Interviewer: What is the starting design, and how does it sit on its target?

Designer: It is a nanobody against a ubiquitin-like protease family profile domain-containing protein from Saponaria officinalis. All structures and binding outcomes here are computed, not measured.

Interviewer: The target sequence, possibly one domain of the protein, is: MFRYEWLNISILQGWGSFLYHYGATLEVNGMVGYLCPERLSSYLHDARAMQKYVADALKIHENKRYVMGAFFENNHWMLVVFCLEDYYACILDSLQAEKKEMKIIEELKLSWILNCVQCGKRHLTRKNELECKIIKCPQQPRSYECGYYVMKWMYDITVNYSKRKDSLENCVSGSNMTAQDMDQARELCSKFCKDNLQCG

The starting nanobody, numbered sequentially along its chain, is: QVQLVESGGGLVQPRGSLRLSCAASGFTSNTYIGSWYRQAPGKEREMVSTIRRFTGRTNYSDSVKGRFTISRDNAKNTVYLHMNSLKPEDTAVYYCNAESRSSSPWGQGTQVTVSS

The predicted pose of the binder on its target:
């Protein structure tokens, strides 16, 4: 476990794979889909490849409630969650005190348009424009903790929120992220790395 | 290939009631049927009602609010439209559809005719 550094992209890739398999044991895989953080973060050097990847993934996951992926921008890990029932996306950012531009938002909107074109006239009841919301969520006290926040959110969405009738926003804003919760997230990540992933 | 099969239509008097049902044949596990549409002669197909897969939240067009109720049996993957207080303007072919971002074929629909 990287206790003093930003988490490695390989750890977040492995975390998504772990949650996929763990989610199968909880019978929630029909509700939650996972995006590759490397491919999701690639928009800075290959926007069209990222847009196609996301559009294709949204097609594969079309009947899911939540499709989520970690992304890295401005030296900071964040989480995007597509809320497919109501055709919007949430961005979970544990460091919102700093005002920043997020280039991913335009790329997500373009990916959504491409997905809508792929789906044809199925969109009789919604707009082709994706609403992207930066939502209220727990805030980190130190800069290197963002990866653990992302891991904890991915866990909670998979395990706890996927079956709840509340909106994602309400689930996330109503949650507490205590030091004990962060310790649990770090412990789960460390156990996962020991059991399933060689950390470099 | 998924085929959508609507049933329950017919001829009914004004202020009467009907219950429509719709199921998929041939393909089941990734197909969520949660919407009803209708098409009157010479008009475009319009949304009547939807029901969300996970929250169960319903939505209705203004023309049917308070008179129609959508419901689902998730075990049977079957959607229903309970139509009350029917009016001649409700006369149309009614279609269900899968709430899918992929292309989903339309079925033949079921005719509802409300006599004037």
């Amino acid at each position: 476990m990287f206790r003093y550094e930003w988490l490695n992209i390989s750890i977040l890739q492995g975390w998504g794979s772990f949650l996929y398999h763990y989610g199968a044991t909880l019978e929630v895989n029909g509700m939650v889909g996972y995006l590759c953080p490397e491919r999701l973060s690639s928009y800075l050097h290959d926007a069209r490849a990222m847009q196609k990847y996301v559009a294709d993934a949204l097609k594969i996951h079309e009947n899911k409630r939540y499709v989520m992926g970690a992304f890295f921008e401005n030296n900071h890990w964040m989480l995007v969650v597509f809320c497919l029932e109501d055709y919007y996306a949430c961005i979970l950012d544990s460091l919102q005190a700093e005002k920043k531009e997020m280039k991913i938002i335009e790329e997500l909107k373009l990916s959504w348009i491409l997905n809508c074109v792929q789906c044809g006239k199925r969109h009789l009841t919604r707009k082709n424009e994706l609403e992207c919301k930066i939502i209220k969520c727990p805030q980190q006290p130190r800069s290197y903790e963002c990866g653990y926040y992302v891991m904890k959110w991915m866990y909670d969405i998979t395990v706890n929120y996927s079956k709840r009738k509340d909106s994602l926003e309400n689930c996330v804003s109503g949650s507490n992220m205590t030091a004990q919760d962060m310790d649990q997230a770090r412990e789960l990540c460390s156990k996962f790395c020991k059991d399933n992933l060689q950390c470099g | 290939q998924v085929q959508l099969v609507e049933s329950g239509g017919g001829l009914v008097q004004p202020r009467g009631s009907l219950r429509l049902s719709c199921a998929a044949s041939g393909f089941t596990s990734n197909t969520y049927i949660g919407s009803w549409y209708r098409q009157a002669p010479g008009k475009e197909r319009e949304m009547v009602s939807t029901i969300r897969r996970f929250t169960g939240r319903t939505n209705y067009s203004d023309s049917v609010k308070g008179r129609f109720t959508i419901s689902r049996d998730n075990a049977k993957n079957t959607v229903y439209l309970h139509m009350n207080s029917l009016k001649p303007e409700d006369t149309a072919v009614y279609y269900c559809n899968a709430e899918s971002r992929s292309s989903s074929p339309w079925g033949q629909g079921t005719q509802v005719t409300v006599s004037s």

Which parts meet?

Designer: The binder's CDR2 lies against target loops, with Phe54 among Met31, Lys64, Arg65 and Glu85, and Arg52 and Arg57 forming salt bridges to Asp86. In CDR3, Arg101 reaches the target's helical Trp112 and Asn115, while Ser102 hydrogen-bonds to Glu62. CDR1 meets the target's Asn63 through the backbone of Asn30.

Interviewer: The first step is Tyr32Arg + Arg52Lys. Tyr32 has no stable contact, while Arg52 rests on the target's Glu85 and pairs with Asp86. What happens?

Designer: Predicted binding is improved, and this becomes the baseline. Lys52 keeps both contacts and adds a hydrogen bond to Glu85's backbone, while Arg32 only grazes Asn63. The binder's Thr55 gains a bond to Glu85, and its Glu99 and Arg101 backbones bond to Tyr87. Lysine may fit this acidic loop more snugly, though either change could be responsible.

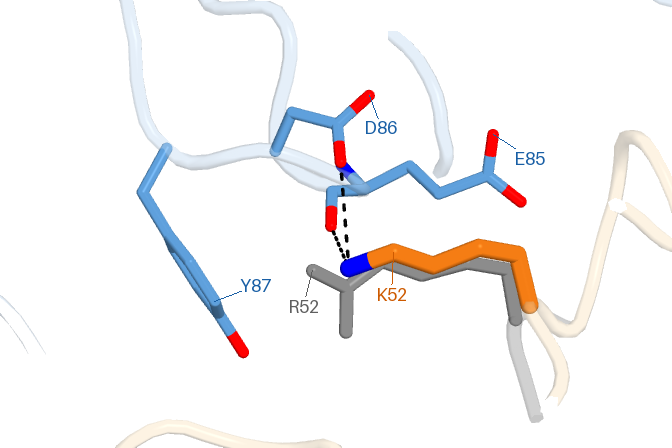
Arg52Lys beside the target's Glu85, Asp86 and Tyr87, with the old side chain gray, the new one orange and target residues blue. Here and below, any dashes link polar atoms that lie close in one sampled model; the text counts only contacts that most of the models share.

Interviewer: What about Arg53Tyr + Arg101Phe? Arg53's backbone bonds to the target's Glu85. Arg101 lies against Tyr87, Trp112 and Lys121, and bonds to Asn115.

Designer: That is predicted to bind worse, and the pose moves. Tyr53 keeps the backbone bond. Phe101 finds plenty of packing, including Glu62 and Leu84, but loses the bonds to Asn115 and Tyr87. Packing alone may not replace arginine's polar contacts.

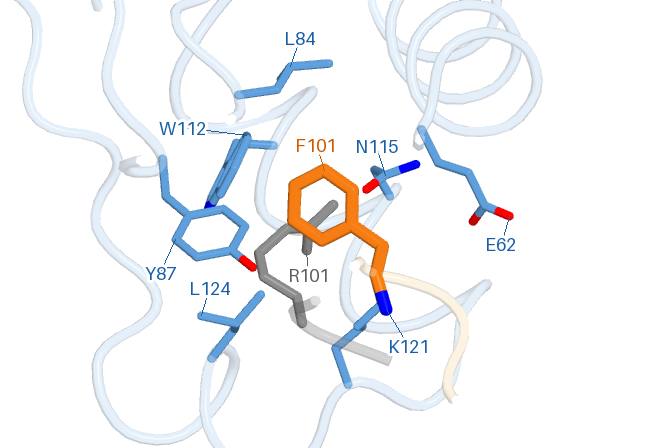
Arg101Phe with the target's Tyr87, Trp112, Asn115 and Lys121.

Interviewer: And Arg53Ile + Phe54Met? Both old residues bond through their backbones to the target's Glu85, and Phe54 nestles among Met31, Lys64 and Arg65.

Designer: A large predicted loss, with no reliable placement of the binder. Flexible methionine may be a poor substitute for a flat ring, but the branched isoleucine could also disturb CDR2.

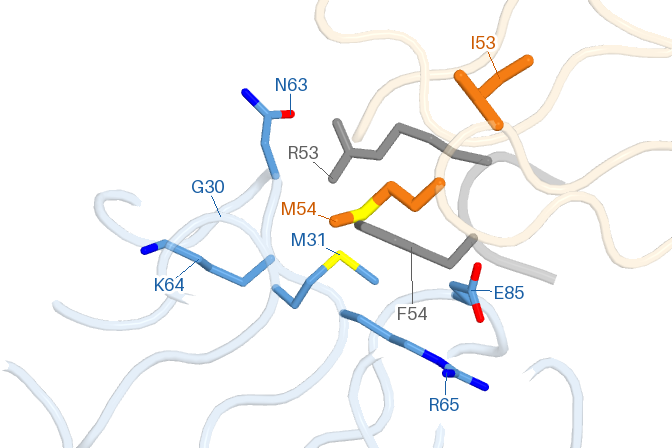
Arg53Ile + Phe54Met near the target's Met31, Lys64, Arg65 and Glu85.

Interviewer: How does Thr55Ile + Ser100Thr fare? Thr55 bonds to the target's Glu85 through both backbone and side chain and touches Lys165. Ser100 just brushes Tyr87.

Designer: It is expected to reduce affinity. The binder shifts, and Ile55 lies against Arg65 and Lys165 with neither bond to Glu85. Thr100 still only brushes Tyr87, so the missing hydroxyl at 55 is the likelier cause.

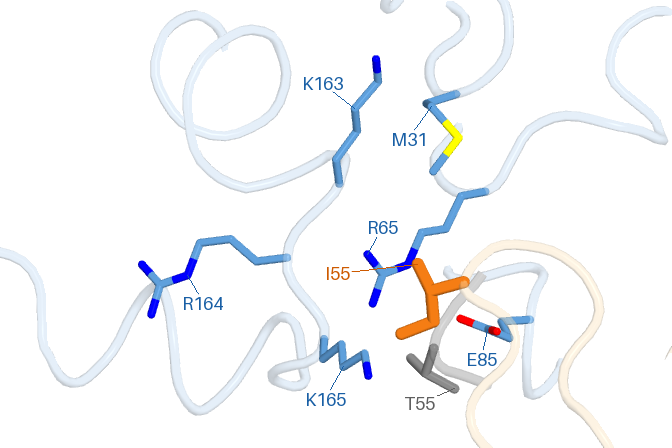
Thr55Ile with the target's Arg65, Glu85 and Lys165.

Interviewer: Consider Phe54Tyr + Arg101Gly. Phe54 sits between the target's loops, and Arg101 spans Tyr87, Trp112, Asn115 and Lys121.

Designer: Predicted binding is reduced, and the pose shifts. Tyr54 adds bonds to the backbones of Gly30 and Asn63 but leaves Lys64. Gly101 retains only faint contacts, so removing the long side chain plausibly costs more than those bonds return.

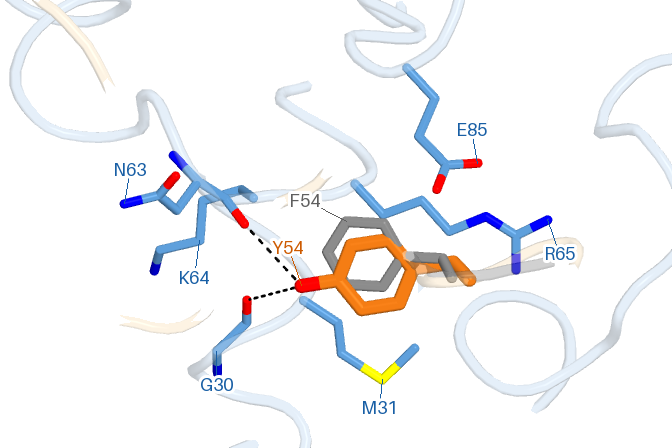
Phe54Tyr among the target's Gly30, Met31, Asn63 and Lys64.

Interviewer: What of Asn30Ser + Arg57Thr? In the baseline, Asn30 skims the target's Asn63 and Arg57 pairs with Asp86.

Designer: Predicted binding is essentially unchanged, so the baseline stays. Ser30 lightly touches Glu62 and Asn63, Thr57 makes no lasting contact, and the binder's Arg32 gains a bond to Tyr87. The lost salt bridge seems dispensable, perhaps because Lys52 also pairs with Asp86.

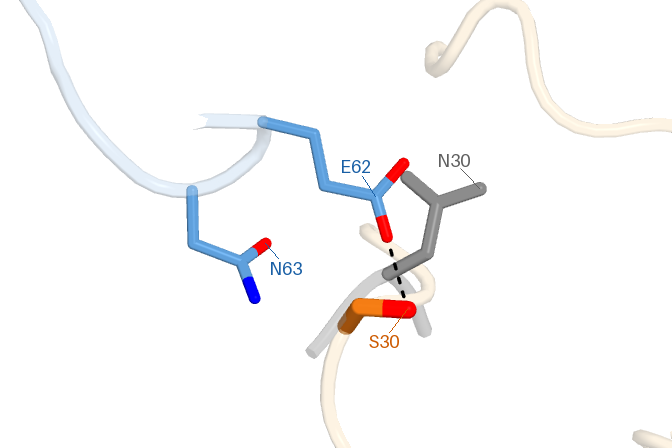
Asn30Ser near the target's Glu62 and Asn63.

Interviewer: Take Phe54Tyr + Arg101Lys, replacing the ring beside the target's Met31 and the arginine on Tyr87 and Trp112.

Designer: This is predicted to bind worse, again with a shifted pose. Tyr54 makes the same new bonds as before. Lys101 holds Trp112 and Asn115 but lets go of Tyr87 and Lys121. Arginine's broad, flat tip may matter beyond its charge, although the tyrosine could account for the loss in both steps.

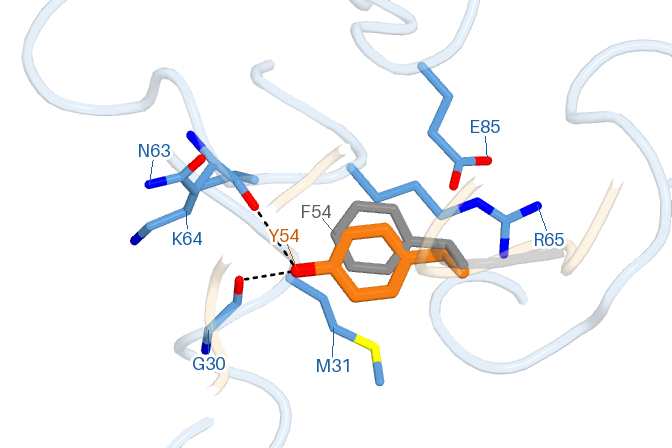
Phe54Tyr with the target's Gly30, Asn63, Arg65 and Glu85.

Interviewer: And Asn30Val + Phe54Leu? Asn30 hardly meets the target's Asn63, whereas Phe54 contacts Met31, Lys64, Arg65 and Glu85.

Designer: Predicted binding is sharply reduced, and no dependable pose emerges. Phe54 has far more contact to lose, suggesting that a hydrophobic side chain without the ring is insufficient, though valine's part is unknown.

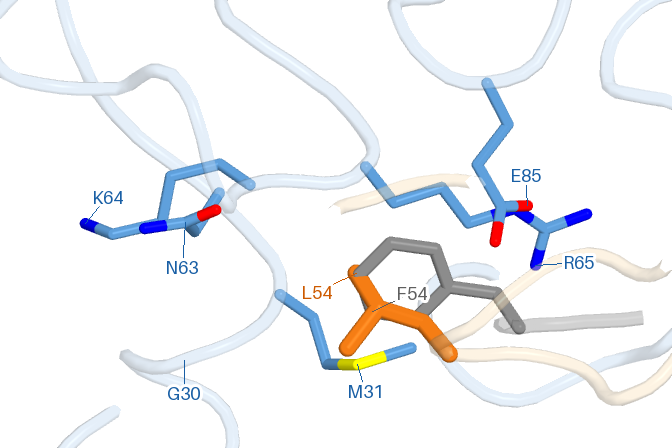
Phe54Leu beside the target's Met31, Lys64, Arg65 and Glu85.

Interviewer: What comes of Arg57Tyr + Glu99Val? Arg57 pairs with the target's Asp86, and Glu99's backbone bonds to Tyr87.

Designer: Predicted binding is about the same, and neither change is kept. Val99 preserves the backbone bond, which needs no particular side chain. Tyr57 merely grazes Lys165, and the binder's Arg53 loses its bond to Glu85. Again, the salt bridge at 57 looks optional.

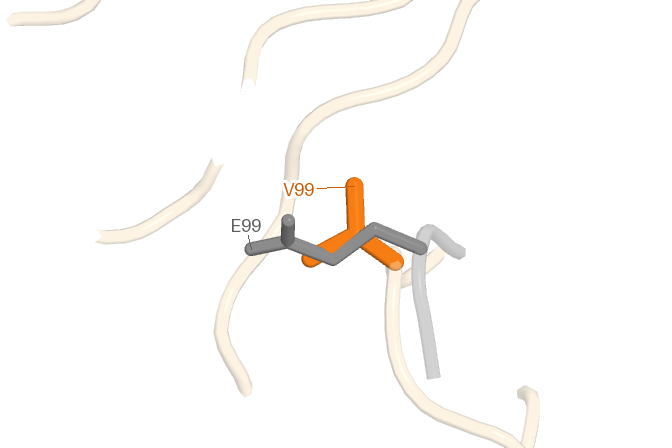
Glu99Val, with no target residue close enough to draw.

Interviewer: How about Gly34Met + Glu99Ser? Gly34, in CDR1, has no regular target contact, and Glu99 has that backbone bond to Tyr87.

Designer: A predicted gain, and both changes enter the baseline. Neither new residue steadily touches the target. However, the binder's Arg32 now packs against and bonds to Tyr87, and Arg101 reaches Cys119, while Arg53 loses its bond to Glu85. The effect looks indirect: methionine may support the loops from within the fold, or serine may let them settle differently.

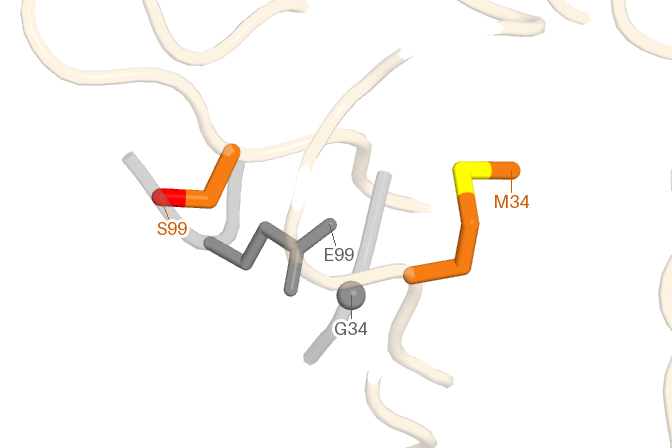
Gly34Met + Glu99Ser, with no target residue near enough to show.

Interviewer: Next is Ile33Val + Ser100Asn. Ile33 makes no persistent contact, and Ser100 skims the target's Glu62, Asn63 and Tyr87.

Designer: Predicted binding is little changed, so the baseline stands. Val33 remains out of contact, and Asn100 hydrogen-bonds to Asn63. That bond may only replace one previously made with water.

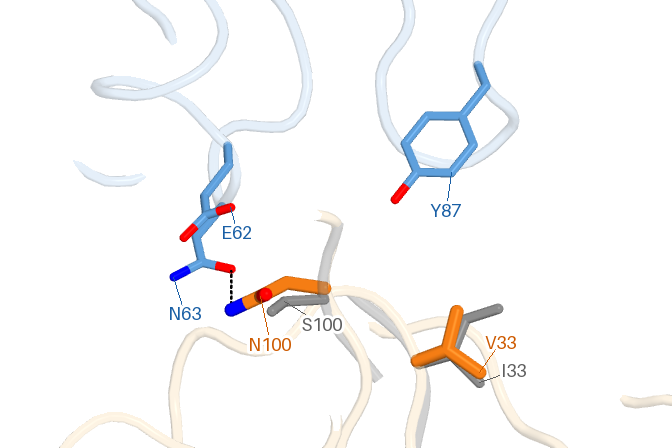
Ile33Val + Ser100Asn near the target's Glu62, Asn63 and Tyr87.

Interviewer: What about Arg53Ala + Ser102Asn? Arg53 now only brushes the target's Asn63 and Glu85. Ser102 bonds to Glu62 through backbone and side chain and rests on Cys119.

Designer: It is expected to reduce affinity greatly, and the binder has no trustworthy position. Asparagine may be too large for serine's spot, or Arg53 may matter more than its light contacts suggest.

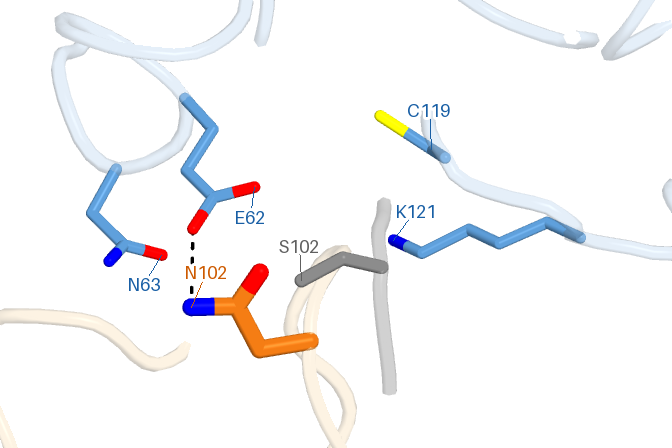
Ser102Asn with the target's Glu62, Asn63, Cys119 and Lys121.

Interviewer: And Phe54Ala + Thr55Ser? Both old residues grip the target's Glu85, with Phe54 also against Met31, Lys64 and Arg65.

Designer: That is predicted to bind far worse, with no convincing pose. Serine keeps a hydroxyl but lacks threonine's methyl, and alanine removes the whole ring. Lost packing is the probable cause.

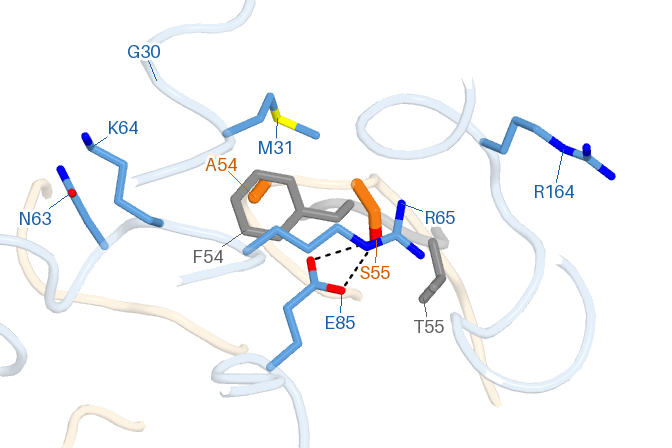
Phe54Ala + Thr55Ser near the target's Met31, Arg65 and Glu85.

Interviewer: How does Arg53Ile + Phe54Tyr do, given Arg53's light touch on the target's Asn63 and Glu85, and Phe54's place between the loops?

Designer: The predicted loss is large, and the pose is unresolved. Earlier Tyr54 designs still had a pose, while both Ile53 designs lack one. That casts suspicion on isoleucine, though the partner changes and baselines differ.

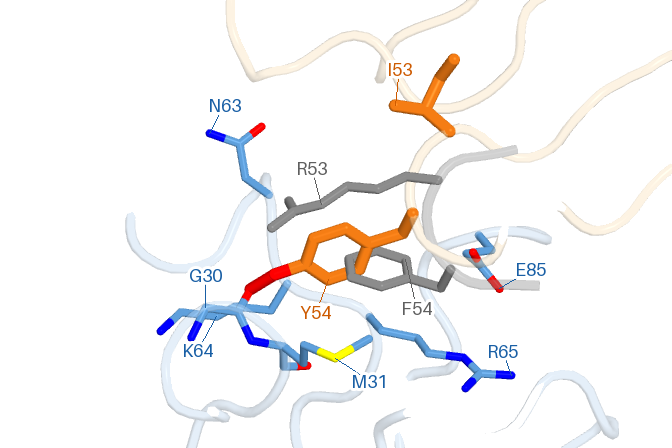
Arg53Ile + Phe54Tyr beside the target's Asn63, Lys64, Arg65 and Glu85.

Interviewer: What happens with Thr31Glu + Ser100Phe? Both old residues graze the target's Asn63, and Ser100 also grazes Glu62 and Tyr87.

Designer: Predicted binding is greatly reduced, leaving no credible pose to inspect. Phenylalanine might crowd a spot that accepts asparagine, or the new negative charge might be repelled by the target's Glu62.

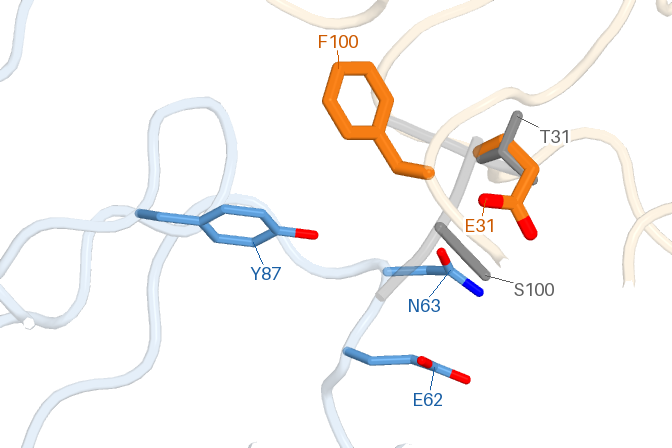
Thr31Glu + Ser100Phe laid onto the baseline's pose, with the target's Glu62, Asn63 and Tyr87.

Interviewer: Consider Arg32Pro + Met34Asn. Arg32 now bonds to the target's Tyr87 and the backbones of Leu84 and Glu85, packing against Glu85 and Tyr87 too. Met34 has no stable contact.

Designer: A large predicted loss. Pro32 only skims Asn63, and Asn34 stays out of contact. CDR3 loses contacts with Cys116, Cys119 and Lys121, although CDR2 gains bonds to Glu85. Proline cannot reproduce arginine's reach or hydrogen bonds, and polar asparagine may support the fold less well.

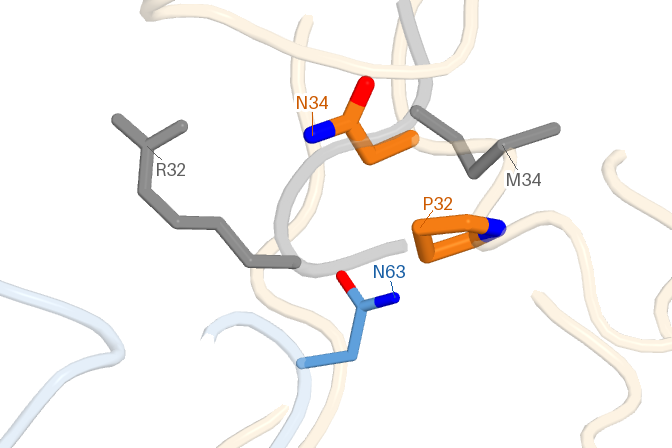
Arg32Pro + Met34Asn near the target's Asn63, with the old binder laid onto the new pose.

Interviewer: And Asn30Ser + Thr31Pro, where both old residues just brush the target's Asn63?

Designer: This is expected to enhance affinity, and it becomes the baseline. Neither new residue holds a target contact, but the binder's Ser29 now packs against and bonds to Asn63. The backbone bonds from Arg101 to Lys121 and from Ser102 to Glu62 disappear. Proline may stiffen CDR1 in a useful shape. Ser30 appeared earlier without a predicted gain, but with a different partner, so the credit remains uncertain.

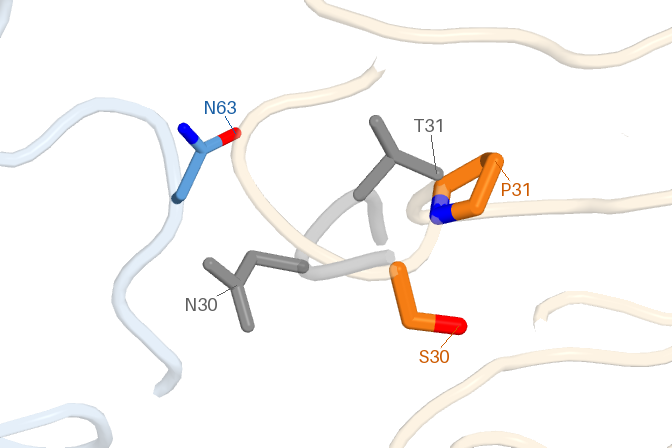
Asn30Ser + Thr31Pro beside the target's Asn63.

Interviewer: Which design is best overall?

Designer: That one, carrying Asn30Ser + Thr31Pro + Tyr32Arg + Gly34Met + Arg52Lys + Glu99Ser. It is predicted to bind far better than the start, with moderate confidence in the interface.

Its sequence is: QVQLVESGGGLVQPRGSLRLSCAASGFTSSPRIMSWYRQAPGKEREMVSTIKRFTGRTNYSDSVKGRFTISRDNAKNTVYLHMNSLKPEDTAVYYCNASSRSSSPWGQGTQVTVSS

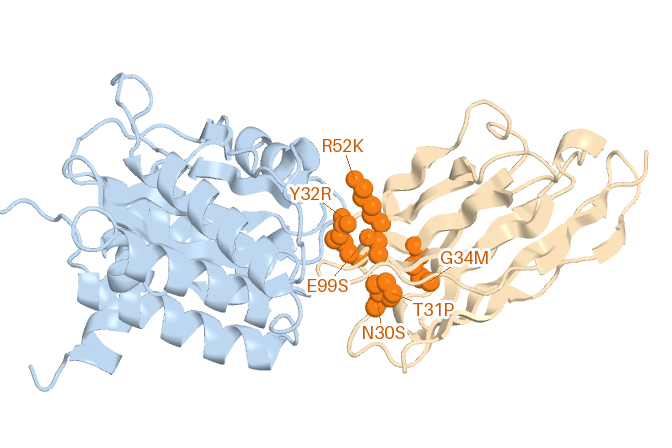
The final complex, with the target pale blue, the binder pale orange and side chains that differ from the start as orange spheres.

Interviewer: What does this target want from a binder?

Designer: The predictions favor a grip centered on the target's Glu85, Asp86 and Tyr87. On the binder, that means Arg32 reaching Glu85 and Tyr87, Lys52 pairing with Asp86, and Thr55 offering Glu85 a hydroxyl. Beside these, they favor a phenylalanine ring at 54 against Met31, Lys64 and Arg65, and arginine at 53. Arg101 links Tyr87 to the helix bearing Trp112 and Asn115, while small, polar Ser29 and Ser102 meet Asn63 and Glu62. Ser30, Pro31, Met34 and Ser99 may help indirectly, and position 57 is tolerant.

The predictions disfavor designs that replace Arg53, Phe54, Thr55, Arg101 or Ser102, or that put glutamate at 31, proline at 32 or a bulky ring at 100. Because every change came with a partner, these preferences are inferences, and none is established for a single residue.